# Substitutions at the interface of a minibinder with the PLK4 CPB1 domain

The binder covers a surface of cryptic POLO box 1 (CPB1) of the human serine/threonine-protein kinase PLK4 formed mainly by one helix and a neighboring loop. Aromatic and aliphatic side chains line the helix, flanked by arginines and lysines, and the loop adds further positive charge.

Target sequence: TLRSITSPLVAHRLKPIRQKTKKAVVSILDSEEVCVELVKEYASQEYVKEVLQISSDGNTITIYYPNGGRGFPLADRPPSPTDNISRYSFDNLPEKYWRKYQYASRFVQLVRSK

Starting minibinder, 94 residues: SNLFPNNSDVTVQTDEITADEDGNLLMTLGFQNGDEVKIFRVQAKEKDIIELMDYTLEGAKVEVARDGDILTIRVFEDGELVHTFEFEIVEVLQ

Predicted complex (target, then binder):
Amino acid sequence: TLRSITSPLVAHRLKPIRQKTKKAVVSILDSEEVCVELVKEYASQEYVKEVLQISSDGNTITIYYPNGGRGFPLADRPPSPTDNISRYSFDNLPEKYWRKYQYASRFVQLVRSK
Amino acid sequence: SNLFPNNSDVTVQTDEITADEDGNLLMTLGFQNGDEVKIFRVQAKEKDIIELMDYTLEGAKVEVARDGDILTIRVFEDGELVHTFEFEIVEVLQ
């Protein structure tokens, strides 16, 4: 499949940035890691419900669900990891996370193209 | 004209994003309906790229049509049209 021949993202040598979209906050951290915070709104407040943190070489993906899955109020930085932490290699990332990984990859490419 | 007239289960995937020599952003878009795949290279504004990426994040269904060099993408959520994109086609890849 196209996934099986796709290379991991690479986030080396990019300036740190934090960008809010309608569905997410995407960051390049000082560590050169890429972080995607999936955001949901209820009661006129935005909460981070799921976080993917991706290593600079794209090969290690850490996934967690803030506040025991109840979400954490959107802030100026990603929530700290909580229980339900999962870690995968690029080659073994479950299919349900692939669109989120590719979202991060395209964000990195967009940043690099500016 | 609609590129997949027989089926409304079309998904879109963003792929490689680059800039041309003038600084215009270019993006590869793949549309899939079952075994049918159509791939385009388009010119797009950053805002539209980000908005489309958000829709692909949740696997939104689309209707895609081409009129000359303009690719029109209508995005549906829960059966309702929520957004329409227009992109200039730079190259047809498949």

All structures and effects on binding come from computational prediction and are plausible estimates, not measurements.

In the starting design, binder strand 1 runs along the target helix, with T14, D15 and I17 meeting target R106. Binder helix 1 sets I49, I50, M53 and L57 against a patch that includes target Y103, F107 and L110, while its acidic residues face target K22, K23 and K114. Each variant is built on and compared with the working design, the best sequence up to that point.

## Helix 1 and its flanks

With T18S/L57E, predicted binding comes out weaker than for the starting design. Binder L57, in helix 1, rests against target L38, K100 and Y103. Glutamate keeps the last two and adds packing and a backbone hydrogen bond with target R99, but leaves L38, and binder D54 loses its hold on target K22 and K23. Binder position 18, in strand 1, only grazes target S113 with either side chain. A charge in a partly nonpolar site is the likelier cause, although the pair does not isolate it.

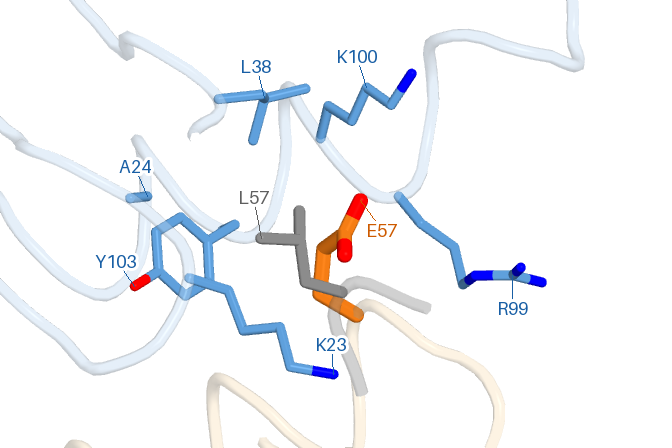
Binder substitution L57E, with the old side chain in gray, the new one in orange, and target residues including L38, R99, K100 and Y103 in blue. Only one of the repeated predictions is pictured each time, with dashes for its possible hydrogen bonds; the text follows the consensus of the predictions, so the two can differ.

With Q13E/E58D applied, binding is predicted to be maintained, and neither substitution is kept. The shorter aspartate at binder position 58 preserves the packing and salt bridge with target K23, while E13 on strand 1 comes just within reach of target W98 and Q102. Binder E77 gains a salt bridge to target K23 and binder L57 loses target L38, changes that may offset each other.

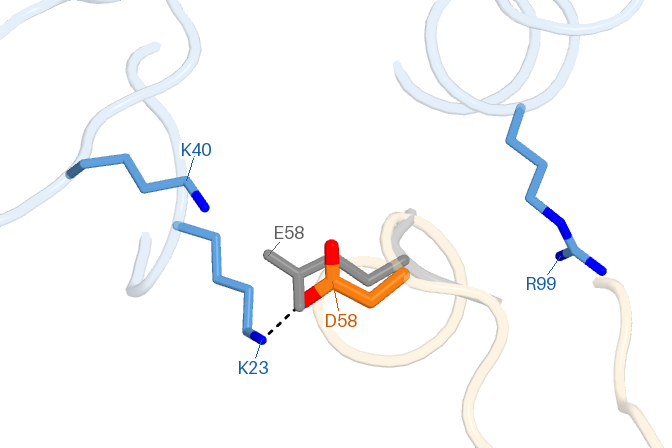
Binder substitution E58D with target K23, K40 and R99.

Consider L57D, which is predicted to worsen binding greatly. The leucine's contacts with target L38, K100 and Y103 cannot be compared with new ones, because this variant has no reliably placed complex. Aspartate is charged and offers even less hydrocarbon than glutamate, so both results suggest that the site needs nonpolar bulk despite the basic residues nearby.

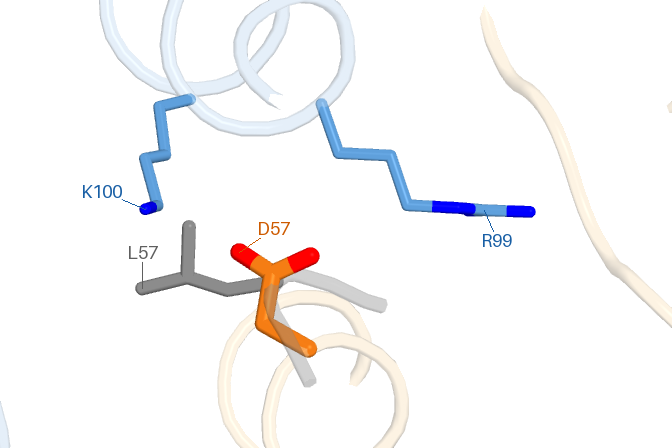
Binder substitution L57D with target R99 and K100, the old binder laid onto the new pose.

With T56E, computed binding is about equal to that of the starting design, which remains the working design. Threonine and glutamate at this helix 1 position both only brush target R99, and the added charge forms no salt bridge. Binder D15 loses its bonds to target R106 and binder L57 loses target L38, while binder D54 gains packing on target Y103, with no evident net effect.

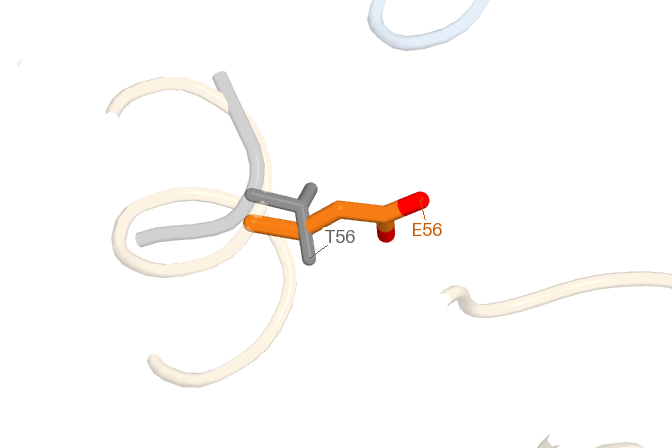
Binder substitution T56E, with no target residue close enough to be drawn.

With E46A/A65S applied, binding is expected to be reduced. Binder E46, in helix 1, lies against target L110 and K114 and pairs with the lysine's charge, whereas alanine scarcely reaches either. Binder position 65, in strand 4, has no lasting target contact before or after. New packing elsewhere, on target L2 and Q109, does not compensate. The lost interaction with K114 is a plausible cause, though an effect of A65S on the fold is not excluded.

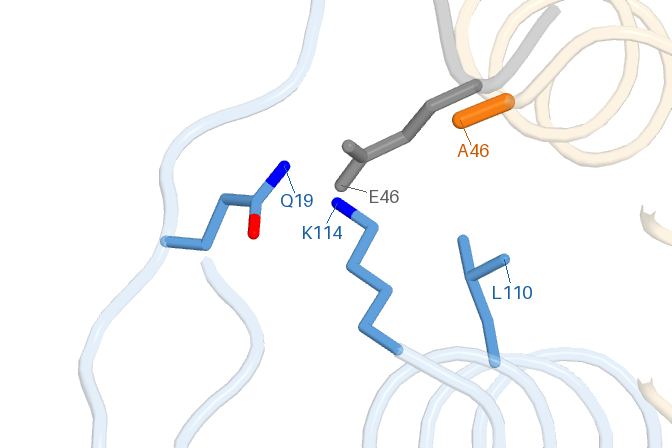
Binder substitution E46A with target Q19, L110 and K114.

## Strand 1 and the polar positions of helix 1

Consider T18S alone, which tends to improve predicted binding slightly and enters the working design. Serine lacks the methyl group of threonine but makes the same marginal contact with target S113. Binder L25, in strand 2, now packs against S113, so the benefit may come from a small local adjustment. This result also points to L57E as the liability in T18S/L57E.

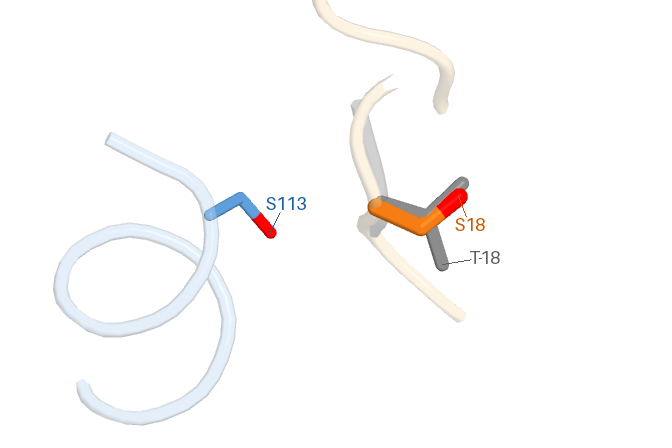
Binder substitution T18S beside target S113.

With T56V/E58D, modelled binding comes out stronger than for the working design, and both substitutions are carried forward. Binder V56 makes a backbone hydrogen bond to target R99, which threonine only skimmed, and binder D58 retains the salt bridge with target K23. A valine side chain cannot hydrogen-bond, so the new bond probably reflects how the helix sits. The earlier neutral result for Q13E/E58D hints at a role for valine, but no variant tests it alone.

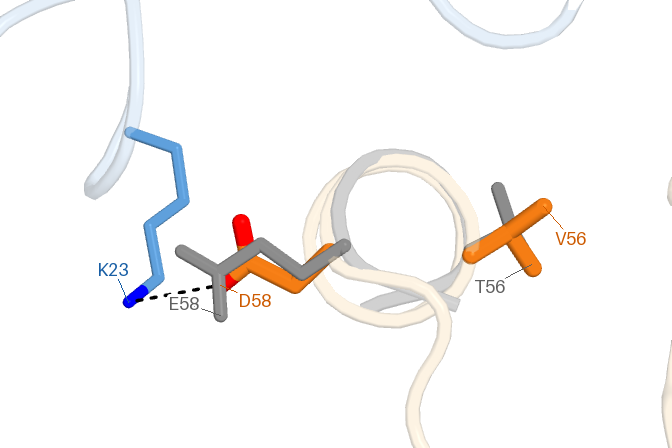
Binder substitutions T56V/E58D with target K23.

With Q13E/E46S applied, predicted binding is maintained, and the working design is unchanged. Binder position 13 has no persistent target contact here. Serine at binder position 46 gives up the glutamate's packing and salt bridge but hydrogen-bonds to target K114, while binder I17 and A19 gain packing on target Q109 and S113, respectively. Set beside the alanine variant, this suggests that a polar link to K114 can suffice without a charge.

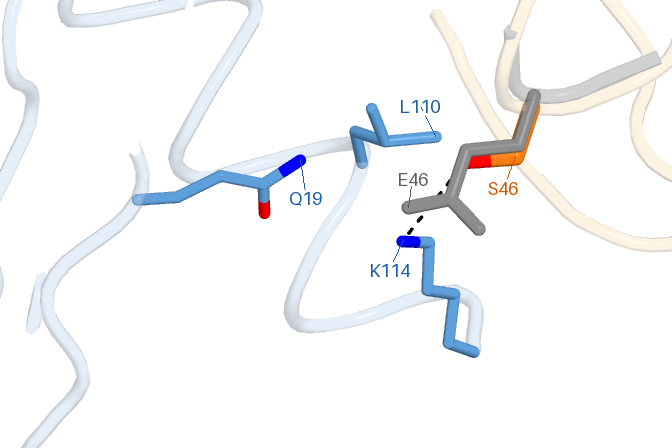
Binder substitution E46S with target Q19, L110 and K114.

Consider S18T/T84E, which tends to leave computed binding alone and is not retained. The restored threonine touches target S113 as lightly as serine does, and binder position 84, in strand 6, stays out of the interface. Binder E51 gains a salt bridge with target K22, while binder D15 loses its backbone hydrogen bond to target R106. The preference for serine at position 18 thus appears small or dependent on context.

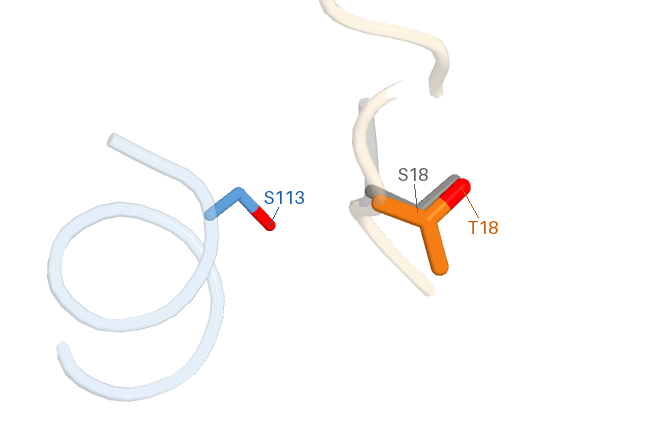
Binder substitution S18T beside target S113.

With T14D/D58W, predicted binding comes out far weaker than for the working design. Binder T14 packs against target R106, whereas aspartate leaves it and only grazes target L2. Tryptophan at binder position 58 spreads over target K23, L38 and K40 but cannot keep the salt bridge. Binder I49 and I50 also lose packing on target L110 and T21, respectively. The large ring may displace helix 1, the aspartate may unsettle strand 1, or both.

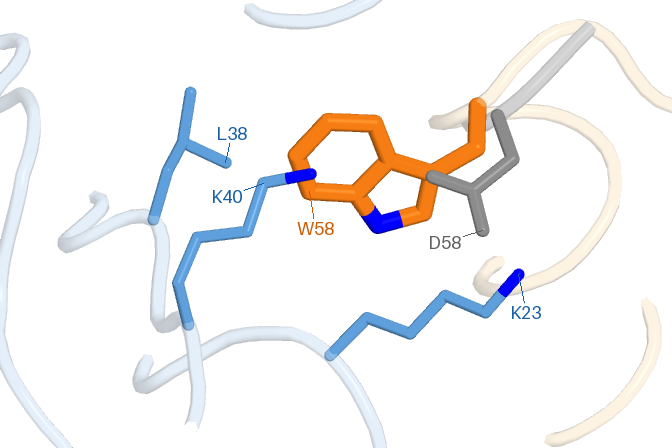
Binder substitution D58W with target K23, L38 and K40.

With D54Y/V56D applied, modelled binding is reduced. Binder D54 links the target's loop and helix through hydrogen bonds to T21, Y103 and the backbone of K22. Tyrosine replaces these with packing along the loop, and binder L25 and I50 lose contacts as well. Binder D56 adds a salt bridge to target R99, which does not rescue the pair. Loss of the hydrogen-bond network is a likely explanation, but removing the valine may also contribute.

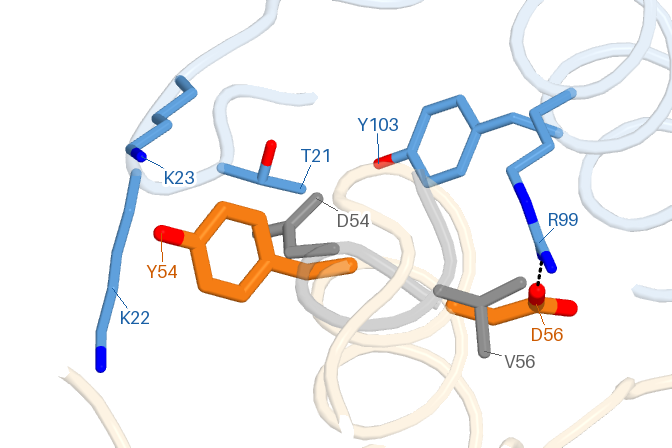
Binder substitutions D54Y/V56D with target T21, K22, K23, R99 and Y103.

## The binder strands and the patch around target L110

Consider Q13E/D15L, which is predicted to improve binding slightly; both substitutions join the working design. Leucine at binder position 15 keeps the backbone hydrogen bond to target R106 and trades the salt bridge for packing, which the long arginine side chain can support. Binder E13 lightly touches target L2 and R106. Elsewhere, strand 1 gains packing on target Q109 and S113 and binder E51 pairs with target K22, although binder I49 leaves target L110. Earlier pairs containing Q13E are neutral, which hints at the leucine without isolating it.

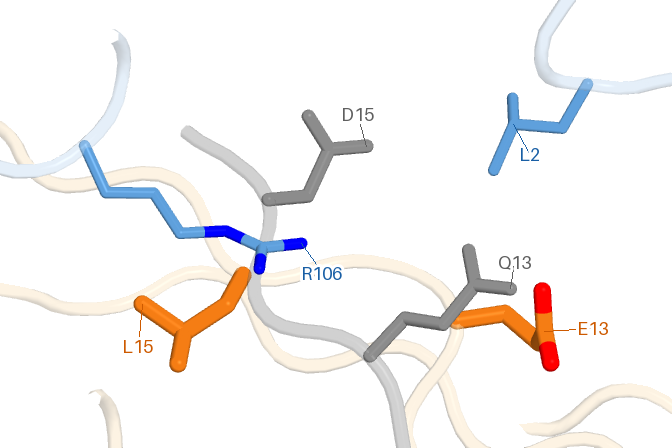
Binder substitutions Q13E/D15L with target L2 and R106.

With L15Y/I50H, computed binding comes out slightly weaker than for the working design. Binder Y15 retains the backbone hydrogen bond to target R106 but shifts its packing to target L2. In helix 1, binder H50 stays on target L110 and exchanges the isoleucine's contact with target T21 for a hydrogen bond to Q19. The salt bridge from binder E51 to target K22 is lost. Aliphatic side chains may fit one or both sites a little better than these more polar rings.

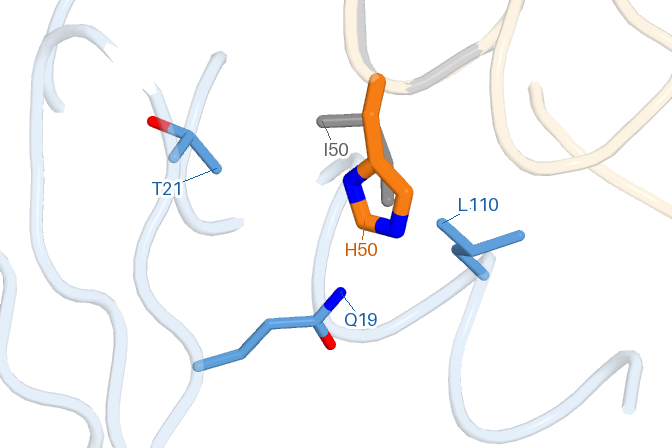
Binder substitution I50H with target Q19, T21 and L110.

With E13D applied, binding is expected to be maintained, and the working design keeps glutamate. Either acid sits at the edge of the interface, in slight contact with target L2 and R106. The salt bridge between binder E51 and target K22 disappears without apparent cost, suggesting that it contributes little.

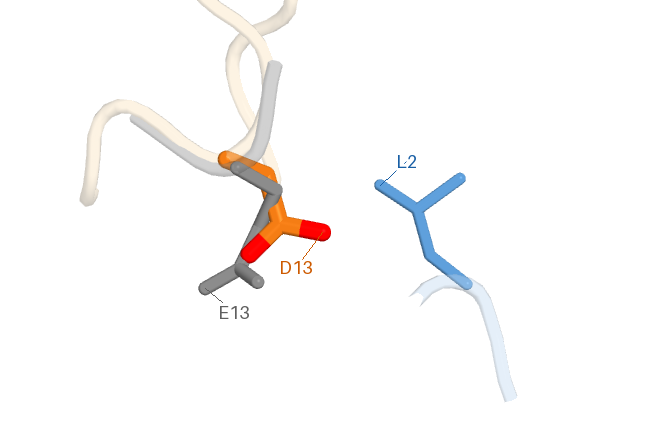
Binder substitution E13D near target L2.

Consider R41E, which leaves predicted binding about where it is and is not adopted. Binder position 41, in strand 3, makes no sustained target contact with either charge. Binder D54 gains packing on target Y103, and binder E51 again loses target K22. Extra negative charge away from the interface seems to offer no advantage, even against this basic surface.

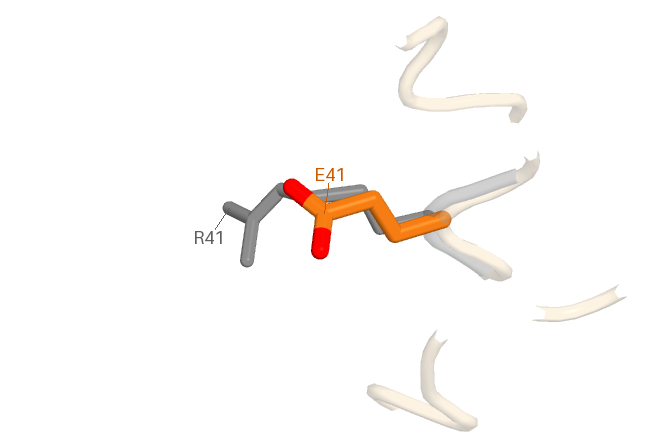
Binder substitution R41E, with no target residue near enough to be shown.

With E13L/I17H, modelled binding comes out weaker than for the working design. Binder L13 gains packing on target L2, W98 and Q102. Binder H17 touches target R106, Q109 and L110 as isoleucine does, and adds a backbone hydrogen bond to S113. However, binder L15 moves from target R106 to L2, binder T14 takes over at R106, and binder A19 leaves target S113. A shifted strand or a polar ring beside L110 could be responsible, but the contacts alone do not settle it.

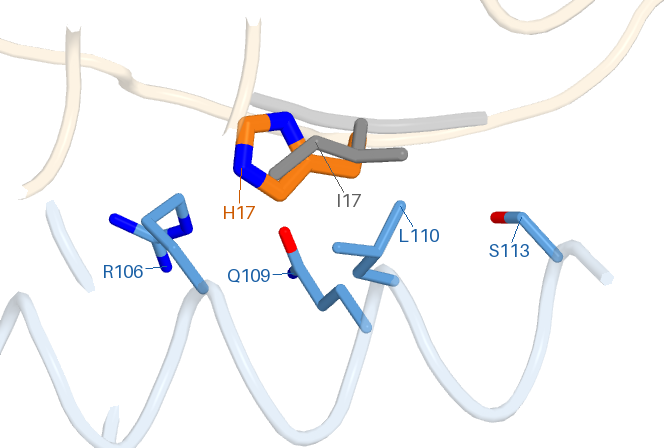
Binder substitution I17H with target R106, Q109, L110 and S113.

## The interface as a whole

The best design overall carries Q13E/D15L/T18S/T56V/E58D. It is predicted to bind far better than the starting design, and its interface is modelled with confidence.

Final sequence: SNLFPNNSDVTVETLEISADEDGNLLMTLGFQNGDEVKIFRVQAKEKDIIELMDYVLDGAKVEVARDGDILTIRVFEDGELVHTFEFEIVEVLQ

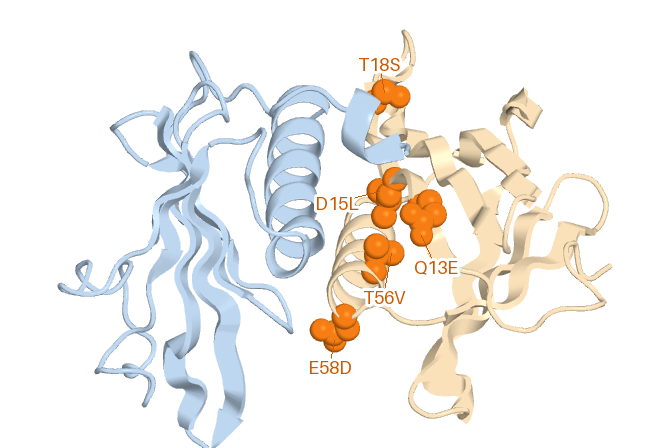
The final complex, with the target in pale blue, the binder in pale orange and side chains that differ from the start as orange spheres.

The predictions favor a nonpolar center on the binder, with I17, L25 and I50 around target L110, M53 against target Y103, R106 and F107, and L57 against target K100 and Y103. The evidence is most direct for L57, while L25 and M53 are never varied. Along strand 1, they favor backbone hydrogen bonds to target R106 and Q109, with aliphatic side chains at binder positions 15 and 17.

Around this center, the favored binder residues are polar and closely matched to their partners: D54 for target T21, K22 and Y103, an acid at position 58 for target K23, and an acid or hydrogen-bonding side chain at position 46 for target K114. Binder V56, together with D58, accompanies a predicted gain, and S18 a slight one. The predictions argue most clearly against an acid at binder position 57. Less certainly, because the evidence comes from paired substitutions, they disfavor large aromatics at 54 and 58, aspartate at 14, alanine at 46, and histidine at 17 or 50.